This tutorial follows a 74-residue minibinder as it is changed step by step against the PsbP C-terminal domain-containing protein from *Desulfomonile tiedjei*. Every structure here is a computed model, and whether a swap strengthens, weakens or preserves binding is likewise a computed judgment, not a measurement.

The site poses a mixed chemical problem. One target helix offers greasy L85 and L89 beside charged K88 and E92. Neighboring strands add F67 and V143, but also polar Q69, Q128 and Q141. Around them lie loops rich in positive charge, including R71, K73, K74 and K94, with P76 and V77 among them. A binder has to cover the greasy patches without stranding the polar groups, and place its charges where they meet opposite ones.

Target sequence: MTRATFLIIILSIVLSGTASGQDGFSKYADPAGRFTFDYPTSMTLKTAGENEIKIFHPGATLRISVFIQERQKKGPVTAETIADLFRKLKQEMKNSSVLEEGKIKGLDGTQGYTIFLYKDHRGLQLVQLVQYYIAEERVLQMVISDRTEGFKNLEKVIRKIHNSLKILKPSLK

Starting binder: DDDDFDFDFDDDEEVTEENLEERINFLRGLIGIVEFTLEFNPDQKERLEKFIDRLKANVDKYQAELERLRAAAQ

The two are predicted to dock like this:
């Protein structure tokens, strides 16, 4: 049953019920076979067409979003665009710092990530892990965000999601 | 402070509907990053709202150009 047809974005709600996943994680497999990742079973997944996925739980502050763009040739988003994004985030966000960053070179593209910490006037901290993959035919960005209260356990969850992302090789011919 | 800013998009590429869609989608993803930060970082509300407004202004600019290209293709 489709609803909200007046919205341009088609939202598909994956019913996140209390499914009894043994390890507490579910696998998202892109319908077009472009990537997979794992996320906590209790969370709700929504899609916006083929190119945007949001995962959240109403009673929690963890958020996951994925943007992916297929392209037939090199487009306007490059590694320099991502570097510019990080510079602008650092410039505009007071009390932010980089906790960790890494670059992973894939067979057909560049993959990397940066983890930001943010504080407010009450000492609360936020964490955002921004992960990207850029190749001639494809740009993917994944963001994993949460508050840092109880960071030790949160770090394990965030890293498990981060490490589970697999970018599937496009067809060569 | 009132300067429009642009991301370092590769200007050597042809500006097509696909190119503009990619720019728009990238900016919308960034807006989401900043909106999450704003939600939990009220001390920076005014600054982050201004940043979001600048990003949205760029989205509107590219969206208008995309619509012009689509109309011209009719």
């Amino acid at each position: 049953m489709t609803r909200a047809t007046f919205l341009i974005i088609i939202l598909s709600i994956v019913l996140s019920g209390t499914a009894s996943g043994q390890d507490g994680f579910s696998k998202y497999a892109d319908p077009a076979g472009r990537f997979t990742f794992d996320y906590p079973t209790s969370m709700t997944l929504k899609t916006a067409g083929e190119n945007e996925i949001k995962i959240f739980h109403p009673g929690a502050t963890l958020r996951i979003s994925v943007f992916i763009q297929e392209r037939q040739k090199k487009g306007p988003v490059t590694a320099e665009t991502i570097a510019d994004l990080f510079r602008k985030l650092k410039q505009e966000m007071k009390n932010s710092s980089v906790l960790e960053e890494g670059k992973i070179k894939g067979l057909d593209g560049t993959q990397g990530y940066t983890i930001f910490l943010y504080k407010d006037h009450r000492g609360l901290q936020l964490v955002q892990l921004v992960q990207y993959y850029i190749a001639e035919e494809r740009v993917l960005q994944m963001v994993i965000s949460d508050r840092t209260e109880g960071f030790k356990n949160l770090e394990k969850v965030i890293r498990k999601i981060h490490n589970s992302l697999k970018i599937l090789k496009p067809s060569l011919k | 402070d009132d300067d429009d800013f642009d991301f370092d998009f590769d200007d050597d590429e042809e500006v097509t509907e696909e190119n503009l869609e990619e720019r728009i989608n990238f900016l919308r993803g960034l807006i989401g990053i900043v909106e999450f930060t704003l939600e939990f970082n009220p001390d920076q509300k005014e600054r982050l709202e201004k940043f979001i407004d600048r990003l949205k202004a760029n989205v509107d600019k590219y969206q208008a150009e995309l619509e012009r290209l689509r109309a011209a293709a009719q």

In the starting model, the binder's first loop and first helix do most of the work. F26 and L30 lie against target L85, E22 forms a salt bridge with target R71, and F36 and F40 reach the strands. From the second helix, F51, R47 and R54 meet target E92. This design is the first template; each mutant is compared with the current template, which changes only when a mutant replaces it. Each heading names the swaps, so pause there and guess.

## Mutant 1: E13Q + P42R

E13Q + P42R swaps two binder loop residues, and its predicted affinity stays about level, so the template is kept. In the template, E13 only grazes target K73 and K74, while P42 touches target H121. Q13 rests on target G75 instead, and R42 finds no lasting partner. Both positions sit at the margin of the modelled interface, which may be why so little changes.

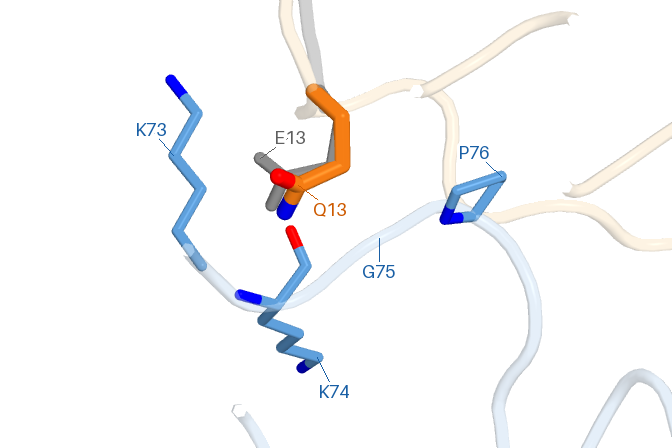
Close-up of E13Q, with the old side chain in gray, the new one in orange and target residues K73, K74, G75 and P76 in blue. Dashes in these pictures mark polar contacts in a single prediction; the description keeps to bonds found in a majority of the models.

## Mutant 2: F36L

F36L, in the binder's first helix, ranks lower in the predictions, and the template stays. F36 lies against target R63, Q128, S145 and D146. L36 keeps R63 and S145 but loses the other two, while binder D10 picks up target T78. The likely reason is size: leucine offers less surface than phenylalanine to this part of the target.

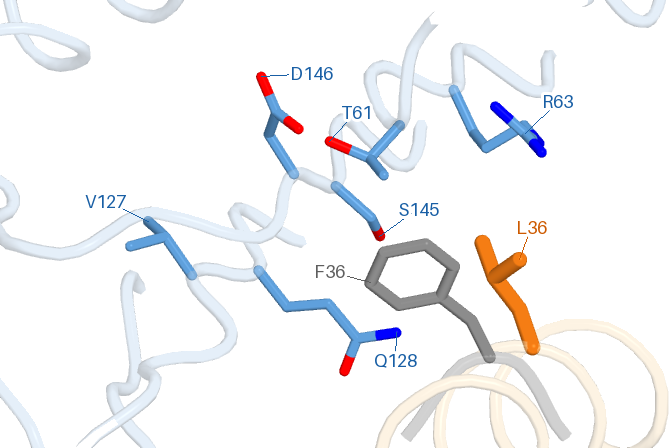
Close-up of F36L, with target residues T61, R63, V127, Q128, S145 and D146.

## Mutant 3: L30F

L30F, also in the first helix, is predicted to bind more tightly, and it becomes the new template. L30 sits against target L85 and L89; F30 keeps both and adds target F86. Elsewhere, binder F26 gains target Q141 and F51 gains K88 and L89, although F7 loses D84 and K88, and N25 gives up its hydrogen bond to Q69. A larger aromatic ring probably suits this greasy stretch of the target helix.

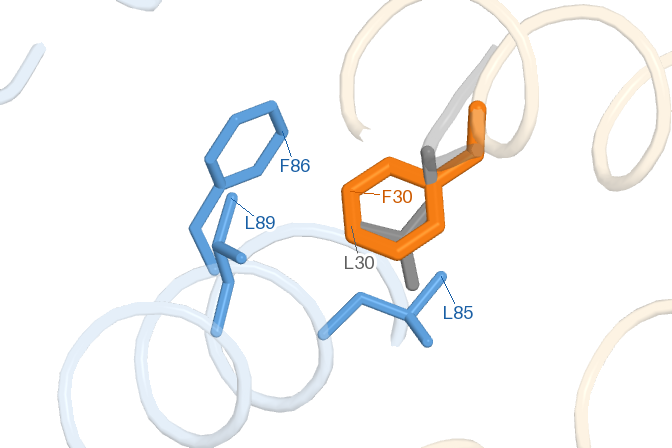
Close-up of L30F, with target residues L85, F86 and L89.

## Mutant 4: F5V + E13Y + F30W

F5V + E13Y + F30W makes the modelled interaction much weaker, so the L30F template carries on. Neither F5 nor V5 has a steady target contact, and residue 13 makes only glancing ones before and after. W30 keeps target L85, F86 and L89 and even adds a hydrogen bond to Q141. Yet the whole binder shifts, E22 loses its salt bridge with target R71, and F26 leaves Q141. The three swaps come together, so the contacts can't say which is responsible.

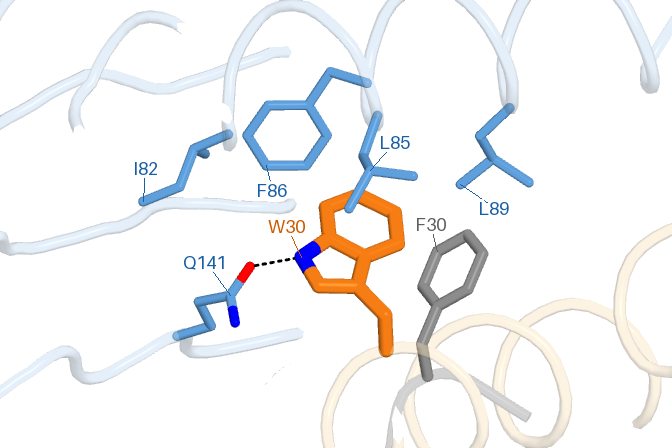
Close-up of F30W, with target residues I82, L85, F86, L89 and Q141.

## Mutant 5: F5D + E22F

With F5D + E22F, predicted affinity is essentially unchanged, and the template is retained. Residue 5 touches nothing steadily in either form. At position 22 the chemistry is transformed: E22 holds target R71 by a salt bridge and also bonds to the backbone of V77, whereas F22 lies among target V77, T81, I82, L85, I134 and V139. The binder shifts to allow this, and N19 and R23 both lose P76. One reading is that new greasy contacts roughly pay for the lost polar ones.

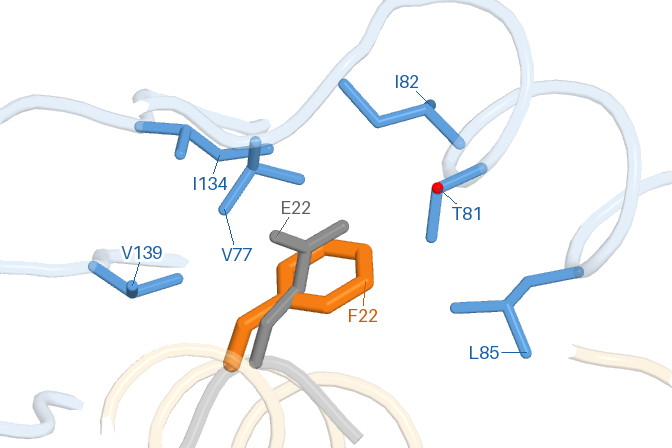
Close-up of E22F, the old binder laid onto the new pose, with target residues V77, T81, I82, L85, I134 and V139.

## Mutant 6: D4Y

D4Y, near the start of the binder, ranks about even with the template, which remains in place. Neither D4 nor Y4 has a steady contact with the target. The one recorded change is indirect: binder F7 now rests on target K88. A residue that stays clear of the target would be expected to matter little, even when its chemistry changes this much.

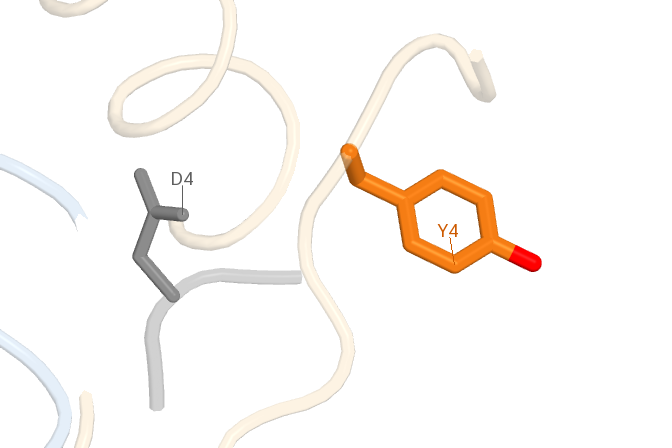
Close-up of D4Y, the old binder laid onto the new pose, with no target residue close enough to be drawn.

## Mutant 7: R23F + F26W

R23F + F26W sends predicted affinity down sharply, and the template stands. R23 touches target P76, while F26 is a central contact, meeting target F67, V77, I82, L85 and Q141. For the mutant, the model can't settle on a way of docking, so there are no new contacts to interpret. Tryptophan's extra bulk may not fit among so many neighbors, but R23F changes at the same time and the two effects can't be separated.

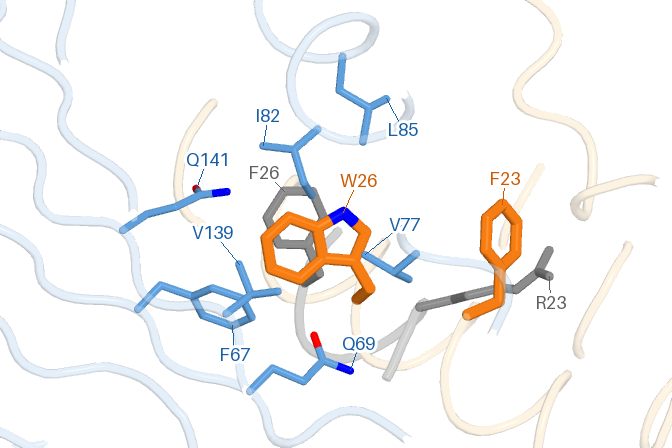
Close-up of R23F and F26W, with target residues F67, Q69, V77, I82, L85, V139 and Q141.

## Mutant 8: E22D

E22D, a single swap in the first helix, is predicted to bind far more weakly; the template is unchanged. E22 touches target Q69, P76 and V77, bridges to R71, and bonds to the backbone of V77. D22 keeps the negative charge but is left with only R71 and P76 as neighbors, and the salt bridge is gone. Binder I33 and F36 gain some strand contacts, while R47 loses E92. Aspartate is shorter than glutamate, and that probably costs it this reach.

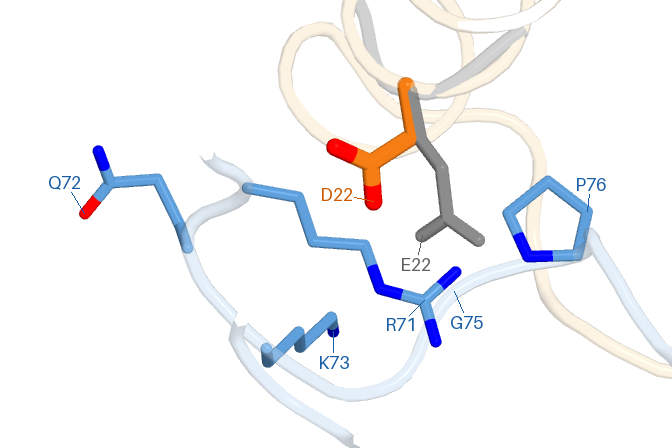
Close-up of E22D, the old binder laid onto the new pose, with target residues R71, Q72, K73, G75 and P76.

## Mutant 9: F51N

F51N, in the binder's second helix, ranks far lower, and the template is kept. F51 lies across target K88, L89 and E92. With N51, the model finds no dependable docked arrangement at all. Asparagine is smaller and polar, so it is a poor substitute for an aromatic ring beside L89, which is the likeliest reason for the loss.

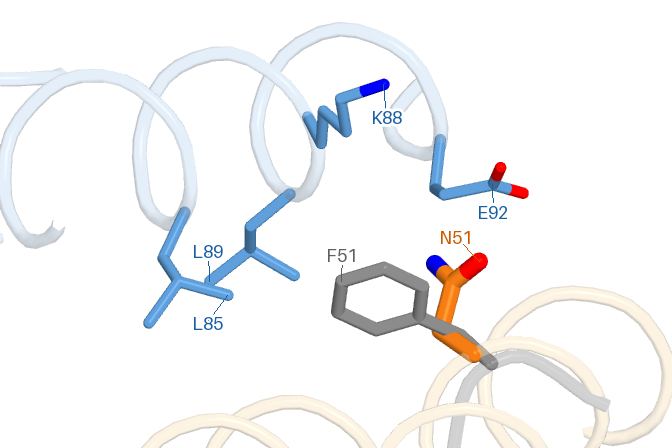
Close-up of F51N, the variant laid onto the earlier design's pose, with target residues L85, K88, L89 and E92.

## Mutant 10: E22D + I33R + K61E

For E22D + I33R + K61E the modelled interaction is much weaker, so the template persists. Here E22D returns in company. I33 rests on target F86 and V143, while K61 has no steady target contact. The mutant has no trustworthy docked pose. Putting a charged arginine where isoleucine meets greasy residues looks unfavorable, but E22D already scores badly by itself, so I33R can't be judged separately.

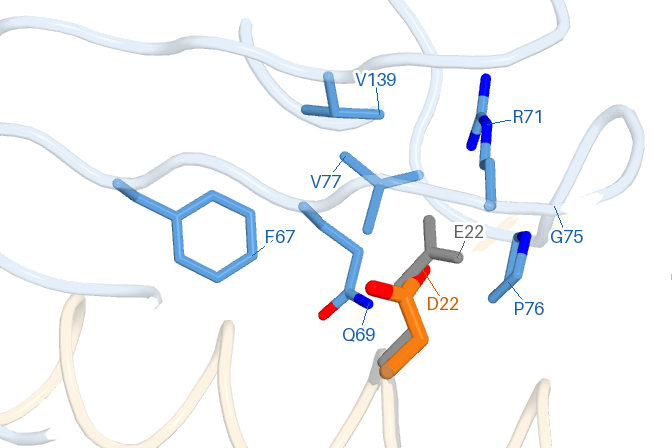
Close-up of E22D, the variant laid onto the earlier design's pose, with target residues F67, Q69, R71, G75, P76, V77 and V139.

## Mutant 11: F5Y

F5Y alone lowers predicted affinity, though not drastically, and the template holds. This is a puzzle, because the local contacts improve: F5 has no steady partner, but Y5 rests on target K88. Binder F7 also reaches K88, N25 regains its hydrogen bond to target Q69, and F40 meets L126. Against that, F26 loses Q141. The contacts don't clearly explain the result.

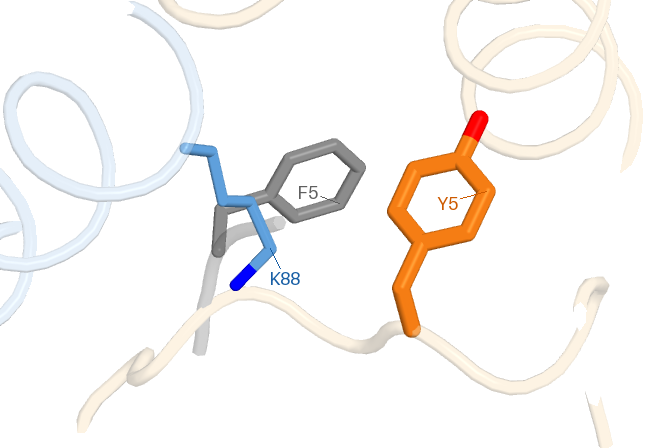
Close-up of F5Y, the old binder laid onto the new pose, with target residue K88.

## Mutant 12: E22Y + Q44S

E22Y + Q44S is predicted to bind far more weakly, leaving the template as it is. Y22 touches target K73, G75, P76 and V77, but it has neither E22's salt bridge with R71 nor its bond to the backbone of V77. In the loop between the helices, Q44 rests on target M93 and K94, and the smaller S44 merely grazes that area. The binder shifts, and F26 leaves Q141. Losing a negative charge near R71 may hurt, though Q44S could share the blame.

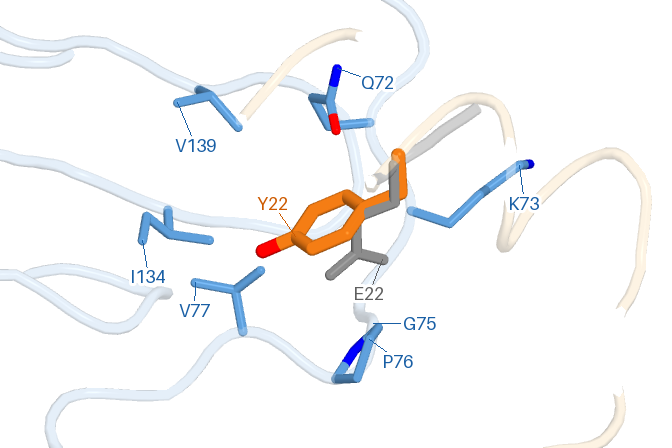
Close-up of E22Y, the old binder laid onto the new pose, with target residues Q72, K73, G75, P76, V77, I134 and V139.

## Mutant 13: E13V + R23M + N41L

E13V + R23M + N41L ranks higher than the template and takes its place. V13 rests on target K74, G75 and P76, where E13 made only a glancing contact with K74. M23 stays on target P76, as R23 did. L41 lies against target Y118, K119 and Q125, where N41 hardly touched M93 and L126. Nearby, binder D12 gains a salt bridge with target K74, and L27 meets L85. More greasy surface at the edges probably helps, but the gain belongs to the trio.

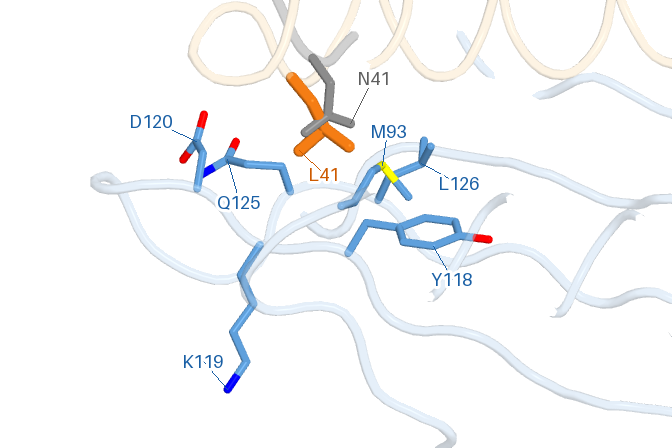
Close-up of N41L, with target residues M93, Y118, K119, D120, Q125 and L126.

## Mutant 14: D10M + E22L + D43Y

D10M + E22L + D43Y causes a large fall in predicted affinity, and the E13V + R23M + N41L template remains. D10 forms a salt bridge with target K74; M10 has no steady contact. L22 retains target Q69 and P76 but not the salt bridge with R71. D43 sits uncomfortably close to target D120, yet bonds to the backbone of H121, and Y43 holds neither. Three acidic residues disappear beside a target rich in positive charge, a plausible shared cause.

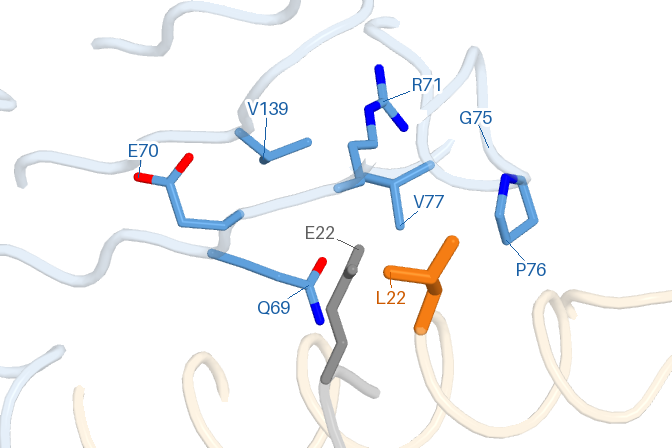
Close-up of E22L, with target residues Q69, E70, R71, G75, P76, V77 and V139.

## Mutant 15: D12Y + M23D + T37L

D12Y + M23D + T37L ranks far below the template, which stays put. D12 forms a salt bridge with target K74, M23 rests on P76, and T37 touches M93 and L126 while hydrogen bonding to Q128. The mutant has no docked pose worth reading. The swaps remove a charge partner for K74, a greasy contact with P76 and a polar partner for Q128; any of these might matter, and nothing here isolates one.

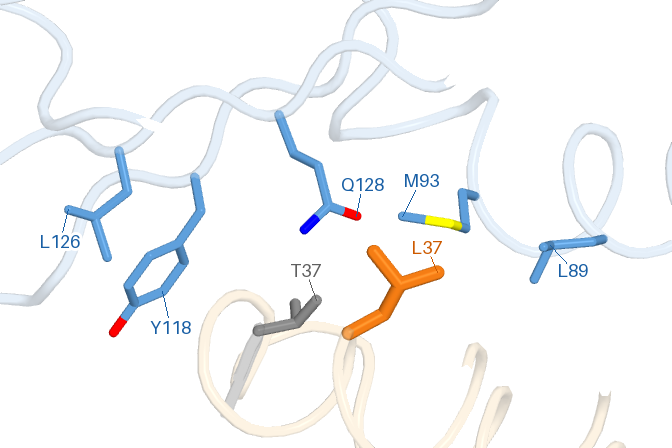
Close-up of T37L, with target residues L89, M93, Y118, L126 and Q128.

## Mutant 16: F51W

With F51W, the modelled interaction becomes far weaker, and the template is retained. Locally almost nothing changes: W51 meets target K88, L89 and E92, just as F51 does. The losses lie elsewhere, as binder F5 leaves K88, D10 loses its salt bridge with K74, and D12 moves off K74. Tryptophan's greater bulk may disturb the fit, but the contacts at position 51 don't account for so large a drop.

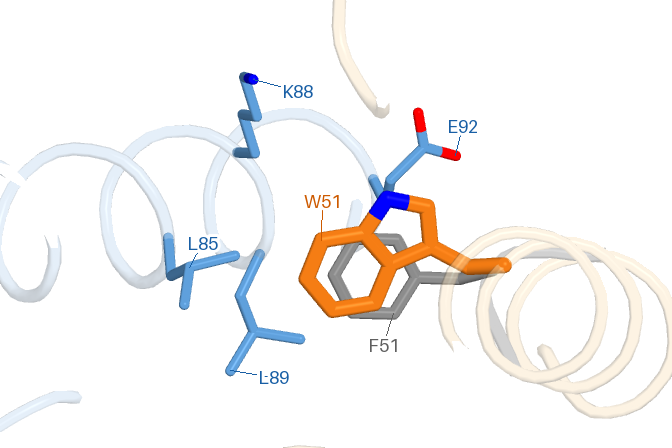
Close-up of F51W, with target residues L85, K88, L89 and E92.

## Mutant 17: F26Y + F40H

F26Y + F40H is predicted to bind more tightly, and it becomes the template. Y26 keeps target F67, V77, I82, L85 and Q141, loses T81, and adds a hydrogen bond to Q141. H40 keeps only target T61, giving up L126, R147 and a backbone hydrogen bond to R122. Tyrosine's hydroxyl gives a polar neighbor something to bond with while the ring stays, a likely benefit, although the two swaps were not tested apart.

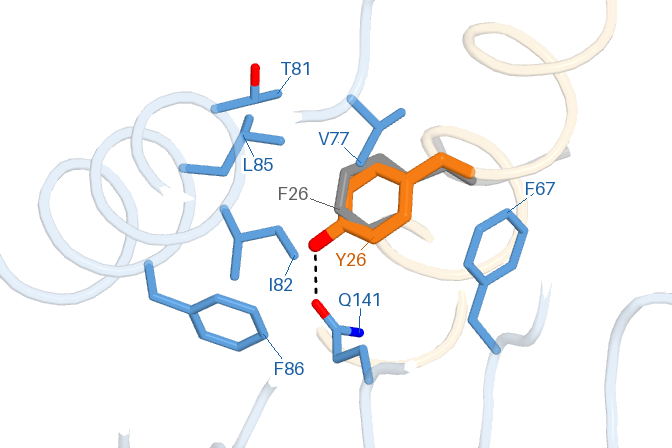
Close-up of F26Y, with target residues F67, V77, T81, I82, L85, F86 and Q141.

## The final design

The last template is the best design overall, and it is predicted to bind far more tightly than the starting binder. It carries E13V, R23M, F26Y, L30F, F40H and N41L.

Final binder: DDDDFDFDFDDDVEVTEENLEEMINYLRGFIGIVEFTLEHLPDQKERLEKFIDRLKANVDKYQAELERLRAAAQ

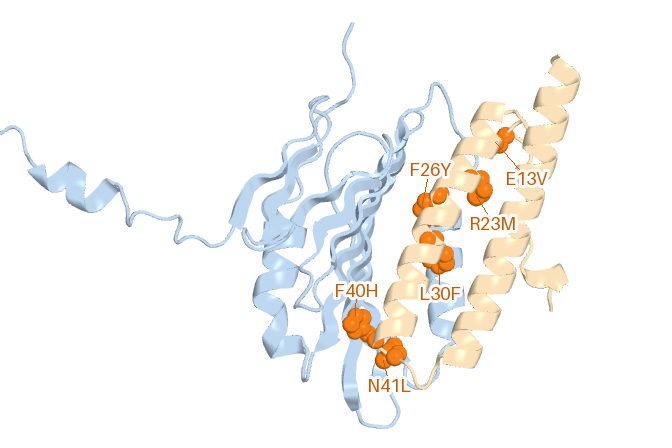
The whole final complex, with the target in pale blue, the binder in pale orange and the side chains that differ from the start as orange spheres.

## What this target wants from a binder

The predictions favor an aromatic core facing the target's helix and strands. Phenylalanine is the best choice seen at binder positions 30, 36 and 51: it beats leucine at 30 and 36, and both asparagine and tryptophan at 51, each in a single-swap test. Tryptophan at 30 was tried only in a losing trio. At 26, tyrosine appears in a winning pair and tryptophan in a losing one, so a ring with a hydroxyl looks promising beside target Q141, but isn't proven.

Position 22 favors glutamate, which pairs with target R71. Shortening it to aspartate is costly even alone. Tyrosine and leucine appear only in losing combinations, while phenylalanine, paired with F5D, merely holds level.

Around the edges, small or flexible greasy side chains at 13, 23 and 41 look useful near target G75, P76 and Y118, though they were tested only together. Acidic residues at 10 and 12 suit target K74, and T37 suits Q128; their replacements fail only in groups, so keeping them is the cautious choice. Histidine at 40 is tolerated at least alongside F26Y.

What to avoid, on these predictions, is trimming the aromatic core, adding bulk at 51, or shortening the acid at 22. A new contact is no guarantee either: F5Y gains one and still ranks lower. Position 4, clear of the target, seems free to vary.